The target is 5,10-methylenetetrahydrofolate reductase.

Target sequence: MILTKLVPYNDIKKQLDKKNKIGIVSCNSCAKICGTGGEKEMVKLSERLKKEKYSVVDTDLIGAPCMINQLKKDELKGDTTIVLACVSGIYNLKKIFPKKKIIPGLKTIGLAAIDKNNKPRLIKRLED

Starting binder, a nanobody numbered sequentially along its chain: EVQLVESGGGLVQAGGSLRLSCVASGIDSNLVFMAWYRQPPGNERDWVATIIPERTFYADSVKGRFTVSRDNAKNTLYLQMNSLEPEDTATYYCWDHFRNIWGQGTLVTVSS

Predicted starting complex, target first:
């Protein structure tokens, strides 16, 4: 699995305008296991943005956005999409929707294994 | 159901090269998150390399000598092994992360 960290909220907010119609897409695999994505984290981000008067127009869980066949969408809703996924999920979304404004919501740390307590353990850090 | 079959193993002299293949067959057999592992005789299975979209990862013991790649048109994962050492002697397995399936393995023997 891929280990991720949340991008700080203020760094995401700097890339937004109050006029934006914001969609949020989250990975429901590695990001859910890391606690950086999944339904809970996606809804938490949506509610925080709404409380700060941003327009959130969609939220969407994708099982694994790194799998191209799970991206059977004609369009991402809104003009701006925040993506709670690893580098592979971001890569696929940018490839399919090259003109969409995509804001990475996670930083990819590296390759991890799941320990006996269902907690991710880093095997290999992603090198720059 | 997807099945993984490794091939390309054999006997090679130290300093030599081999290319291993792992062919995925079955319905919806696209390769996305794949890895190579190896099991030396009498030892546990060790991680060798992983490939995901746009990134690769290598164990320190093989970095610079081994290259993982894939051809999704052929549903095939590759491991190019160069500068082989006797310590690389093992049964090599491919692994599909999302399906949690293993191949049956291919034996690589590196002689002095």
């Amino acid at each position: 699995m891929i280990l991720t960290k949340l991008v700080p909220y203020n760094d995401i907010k700097k890339q937004l305008d109050k006029k934006n119609k914001i969609g949020i897409v989250s990975c429901n695999s590695c990001a859910k296991i890391c606690g950086t994505g999944g339904e809970k984290e996606m809804v938490k981000l949506s509610e925080r943005l709404k409380k700060e008067k941003y327009s959130v127009v969609d939220t969407d869980l994708i099982g694994a956005p790194c799998m191209i066949n799970q991206l059977k969408k004609d369009e991402l809703k809104g003009d701006t999409t925040i993506v709670l996924a690893c580098v592979s999920g971001i890569y696929n979304l940018k490839k399919i929707f090259p003109k969409k404004k995509i804001i990475p919501g996670l930083k990819t740390i590296g390759l991890a294994a799941i320990d006996k307590n269902n907690k991710p353990r880093l095997i290999k850090r992603l090198e720059d | 159901e997807v099945q993984l079959v490794e091939s390309g193993g054999g006997l090679v002299q130290a300093g030599g090269s081999l290319r291993l293949s792992c062919v995925a067959s079955g319905i919806d057999s696209n390769l996305v998150f794949m890895a190579w592992y190896r099991q030396p005789p009498g030892n546990e299975r060790d991680w060798v390399a992983t490939i995901i979209p746009e990134r690769t990862f290598y164990a320190d013991s093989v970095k610079g000598r081994f290259t993982v790649s894939r051809d999704n048109a052929k549903n095939t994962l590759y491991l190019q092994m160069n500068s082989l050492e006797p310590e690389d002697t093992a049964t090599y397995y491919c692994w599909d992360h999302f399906r949690n399936i293993w191949g049956q393995g291919t034996l690589v023997t590196v002689s002095s």

All structures and binding changes described here are computational predictions, not experimental observations.

## Variant 1: T50V

Does the T50V variant bind the target more tightly than the starting nanobody?

Prediction: No, binding is expected to be far weaker. T50, in CDR2, rests against target L111, and with valine the binder has no reliable placement. Valine is similar in size but has no hydroxyl, which suggests that this group matters. The starting design remains the incumbent, the best design so far.

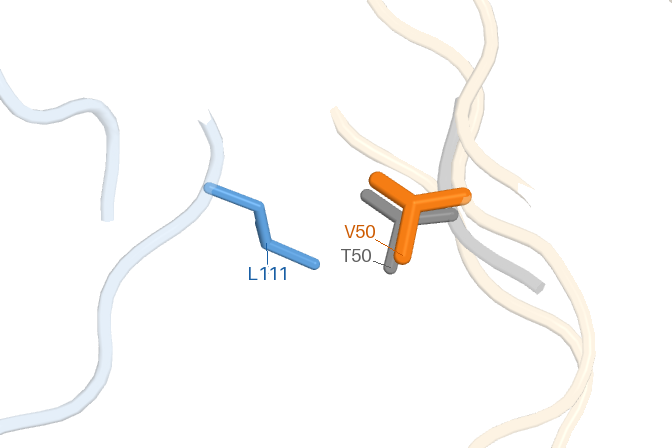
T50V beside target L111, with the old side chain in gray, the new one in orange and the target in blue. Throughout, dashed lines are the polar contacts of just the one model drawn; some don't hold up in repeat predictions, and the text doesn't count them.

## Variant 2: N30S and I52L

With N30S and I52L, does the binder still hold onto the target as well as before?

Prediction: No, the modelled hold is much poorer. N30 in CDR1 has no lasting contact with the target, while I52 in CDR2 touches target I2. No convincing complex emerges, and this variant cannot separate the effects of the two substitutions.

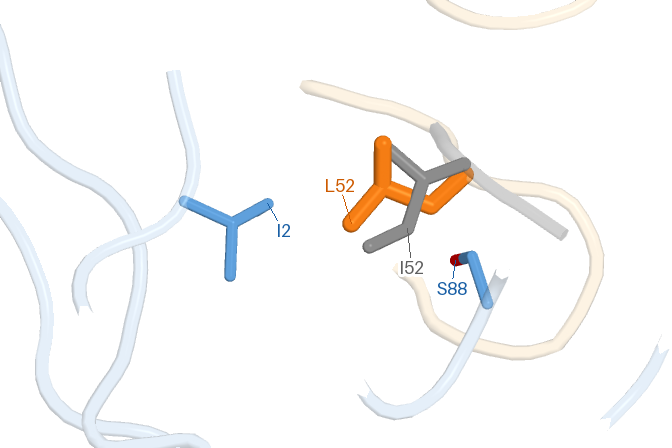
I52L near target I2 and S88, with the variant overlaid on the incumbent's pose.

## Variant 3: F57D

Would F57D hurt how this binder sticks to the target?

Prediction: Yes, it is predicted to hurt badly. The CDR2 ring of F57 lies against target I2, G110, L111, K124 and L126. Aspartate puts a short, charged group on this largely nonpolar patch, which probably explains why the variant finds no dependable fit.

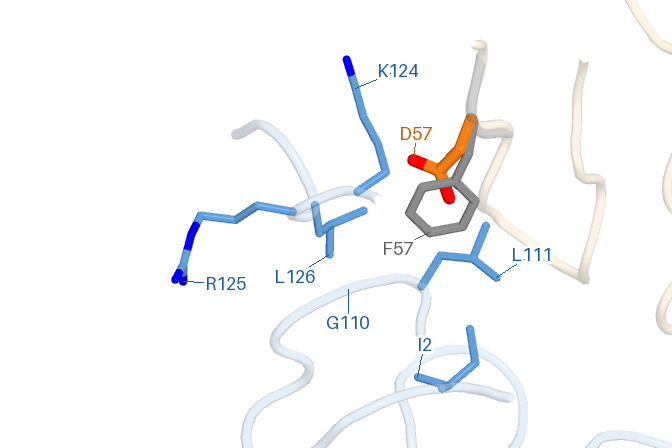
F57D overlaid on the incumbent's pose, among target I2, G110, L111, K124 and L126.

## Variant 4: D28E and I52T

Would you expect D28E with I52T to loosen the binder's hold?

Prediction: Yes, the computed hold loosens sharply, and the binding position becomes uncertain. D28 in CDR1 makes no consistent target contact. Threonine at 52 offers target I2 less hydrocarbon than isoleucine does, a plausible cost, although D28E may also contribute.

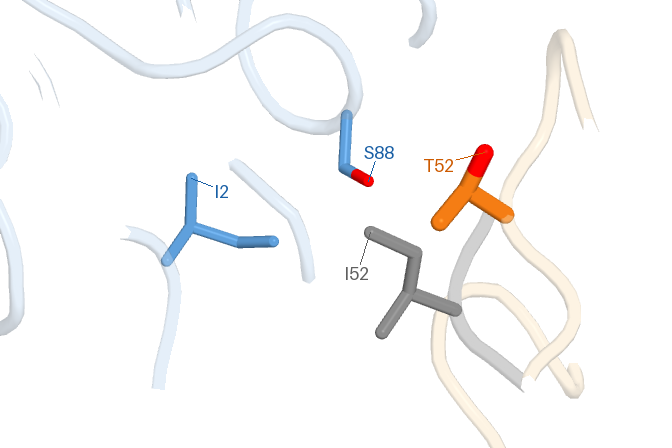
I52T beside target I2 and S88.

## Variant 5: P53D

How does P53D affect the thermodynamic favourability of binding?

Prediction: It is expected to fall steeply. P53 in CDR2 sits against target S88 and forms a backbone hydrogen bond to it. Aspartate adds charge and frees a backbone that proline restrains. Either effect could account for the lack of a well-defined complex.

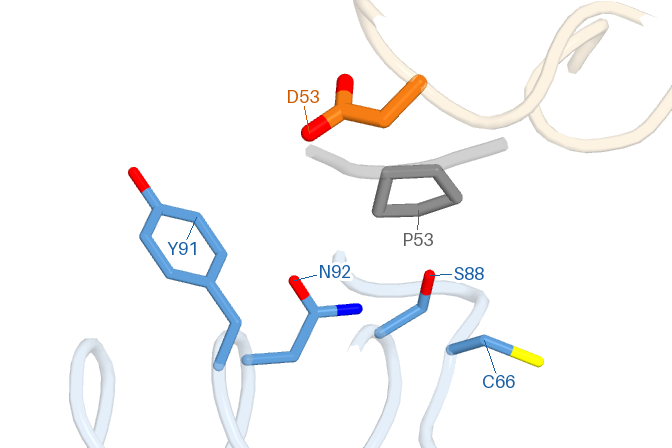
P53D with target C66, S88, Y91 and N92.

## Variant 6: I52L and P53L

Does the variant carrying I52L and P53L bind more tightly than the incumbent?

Prediction: No, modelled binding is much weaker, with no trustworthy arrangement on the target. In the incumbent, these CDR2 neighbours meet target I2 and S88 respectively. Both stay nonpolar, so the problem may be shape or the loss of proline's rigidity, though neither substitution is isolated here.

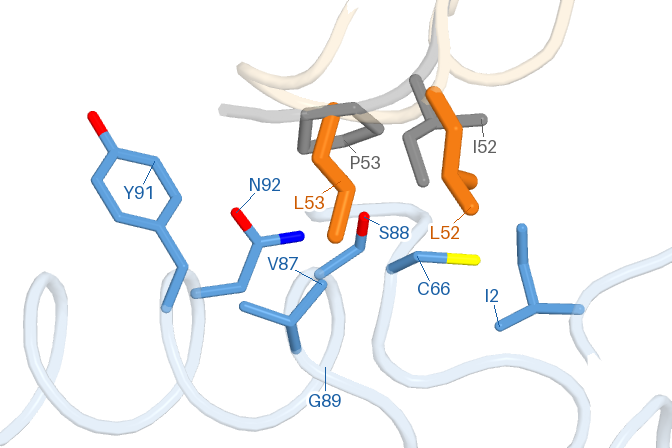
I52L and P53L overlaid on the incumbent's pose, near target I2, C66, S88, Y91 and N92.

## Variant 7: F33Y and F98W

Does the binder hold on as well as before once it carries F33Y and F98W?

Prediction: No, it is predicted to hold on less well, and its placement is unclear. F33 in CDR1 contacts target M1, I2 and L111, while F98 in CDR3 contacts target A64, C66 and M67. These nonpolar patches may resist the added hydroxyl, the larger ring or both.

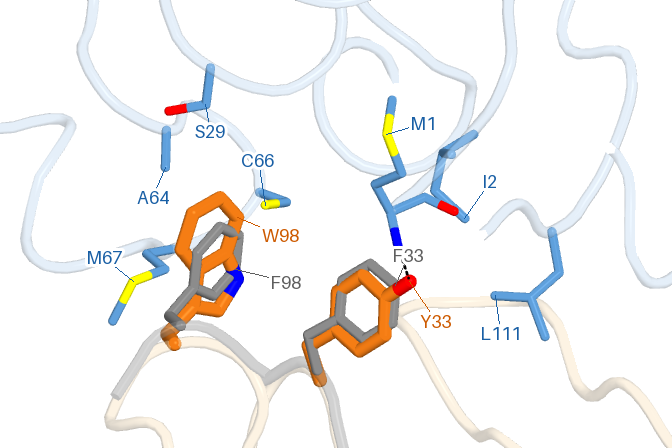
F33Y and F98W with target M1, I2, A64, C66, M67 and L111.

## Variant 8: E54H

Would E54H make the binder stick less well?

Prediction: No, no real effect is expected. Histidine at this CDR2 position leans on target Y91 just as glutamate does, so the negative charge appears dispensable. The incumbent keeps E54.

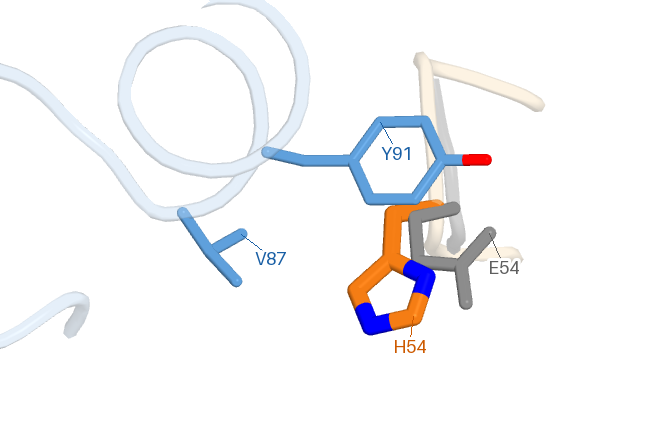
E54H beside target V87 and Y91.

## Variant 9: F57L and H97Y

Would you expect F57L with H97Y to loosen the hold on the target?

Prediction: Yes, the modelled hold loosens greatly, leaving no credible bound structure. Leucine may cover less of the target patch around I2, L111 and L126 than the F57 ring does. Tyrosine adds bulk in CDR3, where H97 meets target M1. Either could be responsible.

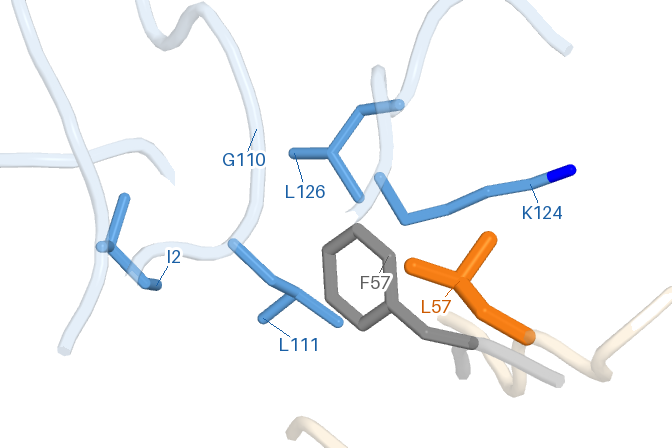
F57L among target I2, G110, L111, K124 and L126.

## Variant 10: V32F and R55I

How is the favourability of binding affected by V32F and R55I?

Prediction: It is computed to go up. In CDR1, V32 touches target C66 and M67, whereas the longer F32 reaches M67, I68 and N69. In CDR2, I55 keeps arginine's contacts with target V87 and L126, nonpolar partners that may prefer an uncharged neighbour. Binder I52 also gains contact with target S88. The credit cannot be divided, and both substitutions pass into the new incumbent.

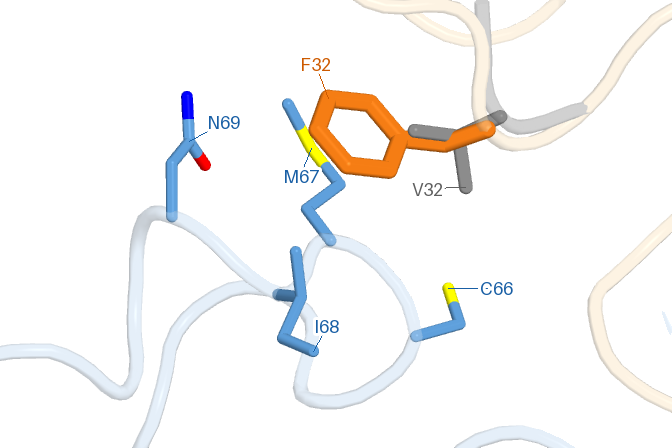
V32F with target C66, M67, I68 and N69.

## Variant 11: Y58D and F98M

Does adding Y58D and F98M give tighter binding than the new incumbent has?

Prediction: No, predicted binding is far weaker. Y58 in CDR2 only grazes target K124, and D58 makes a backbone hydrogen bond to it. In CDR3, however, M98 keeps target M67 while losing A64 and C66. Binder I52 also parts from target S88, and binder P53 from target C66. The lost packing seems to outweigh the new bond, though either substitution could contribute.

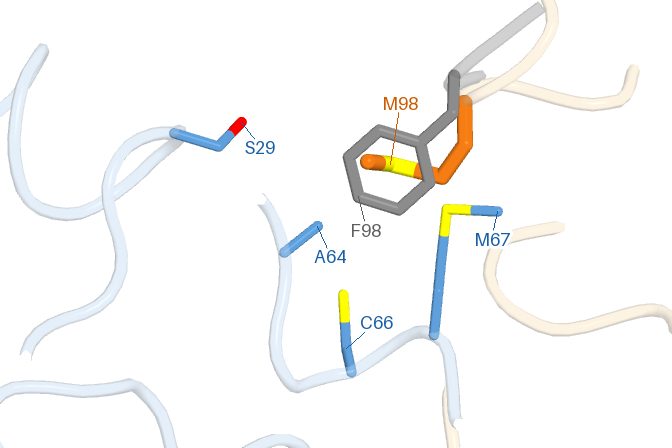
F98M with target S29, A64, C66 and M67.

## Variant 12: F33V and P53K

Does the variant with F33V and P53K still hold the target as well as before?

Prediction: No, its expected hold is far poorer, and it settles into no clear position. Valine removes the ring that meets target M1, I2 and L111. Lysine puts a flexible, charged chain where proline meets target C66 and S88. Both are plausible costs.

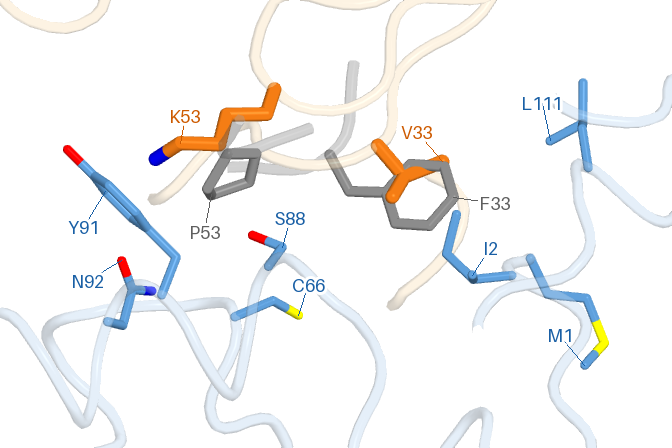
F33V and P53K with target M1, I2, C66, S88, Y91, N92 and L111.

## Variant 13: I52L

Would I52L alone hurt how the incumbent sticks to the target?

Prediction: No, it is actually predicted to help a great deal. L52 touches target I2 and S88, as I52 does, so its partners do not explain the gain. Moving the side-chain branch may let CDR2 settle more closely, since neighbouring P53 now also reaches target Y91 and N92.

Variants 2 and 6 contain this same substitution, but with a second change and without F32 and I55, so its value appears to depend on context. L52 joins F32 and I55 in the incumbent.

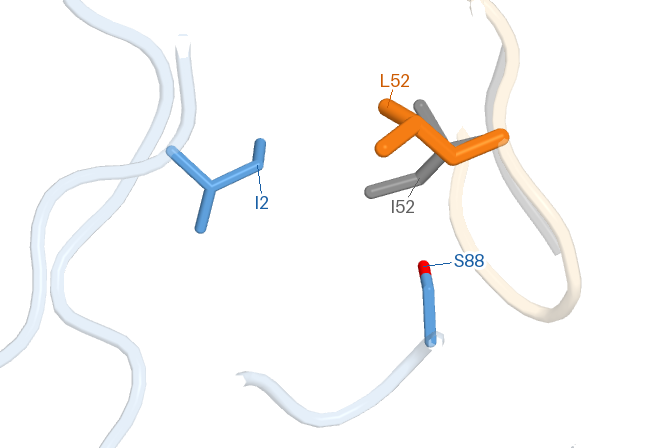
I52L beside target I2 and S88.

## Variant 14: P53Q

Would you expect P53Q to loosen the binder's grip?

Prediction: Yes, the computed grip loosens drastically, and the complex is poorly defined. P53 lies against target C66, S88, Y91 and N92, with its backbone hydrogen bond to S88. Neutral glutamine fares poorly, as aspartate does, which points to proline's compact, rigid ring as the useful feature.

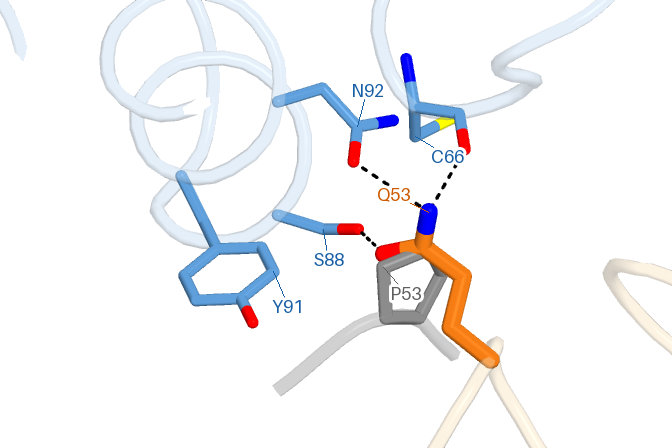
P53Q with target C66, S88, Y91 and N92.

## Variant 15: I55E

What does I55E do to the thermodynamic favourability of binding?

Prediction: It drops a long way in the model, and no reliable bound position remains. Glutamate brings a carboxylate to the spot where I55 meets target V87 and L126, which cannot compensate for burying a charge. The original arginine may cope because its longer chain can pack while holding its charge farther out.

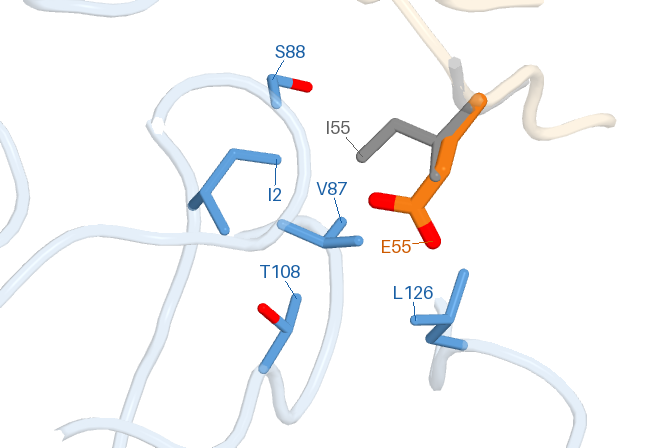
I55E overlaid on the incumbent's pose, near target I2, V87 and L126.

## Variant 16: I55L

Does the I55L variant bind the target more tightly than the incumbent?

Prediction: No, modelled binding is essentially unchanged. L55 keeps target V87 and L126 and adds I2, while binder P53 loses target N92. Either branched hydrocarbon seems to suit this site, and I55 stays.

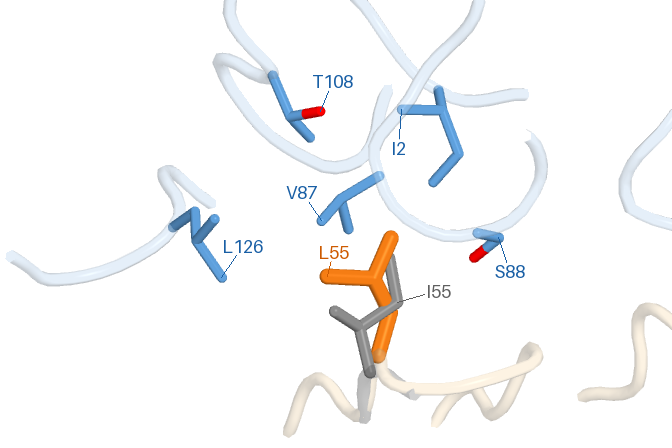
I55L near target I2, V87 and L126.

## Variant 17: E54F

Does the E54F variant still hold onto the target as well as before?

Prediction: Yes, it is expected to hold about as well. F54 keeps target Y91 and picks up N92, which binder P53 gives up. The ring may simply trade one contact for another, and E54 is retained.

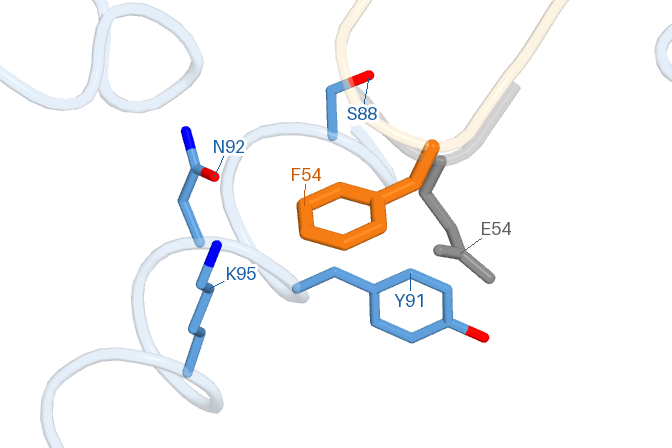
E54F with target S88, Y91, N92 and K95.

## What the predictions favour

The best design overall carries V32F, I52L and R55I. It has a confidently modelled interface and is predicted to bind far better than the starting nanobody.

Final sequence: EVQLVESGGGLVQAGGSLRLSCVASGIDSNLFFMAWYRQPPGNERDWVATILPEITFYADSVKGRFTVSRDNAKNTLYLQMNSLEPEDTATYYCWDHFRNIWGQGTLVTVSS

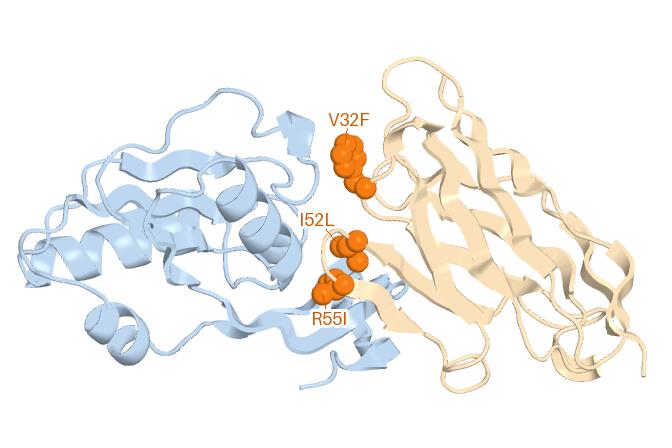
The final complex, with the target in pale blue, the binder in pale orange and the side chains from V32F, I52L and R55I as orange spheres.

The predictions favour a largely nonpolar interface centred on CDR2: L52 against target I2 and S88, proline at 53 with its backbone bond to target S88, isoleucine or leucine at 55 against target V87 and L126, and F57 across the target patch around L111. Threonine is preferred to valine at 50, while position 54 accepts glutamate, histidine or phenylalanine.

Around this core, the favoured design places F32 on target M67, I68 and N69, F33 on target M1, I2 and L111, and F98 on target A64, C66 and M67, although these positions are only varied in pairs. Framework W47 adds packing, and binder D60 and K63 form salt bridges to target K124 and E127 respectively; their importance is untested.

The predictions argue against replacing P53, putting acidic side chains at 55 or 57 and, less certainly, altering the rings at 33 and 98.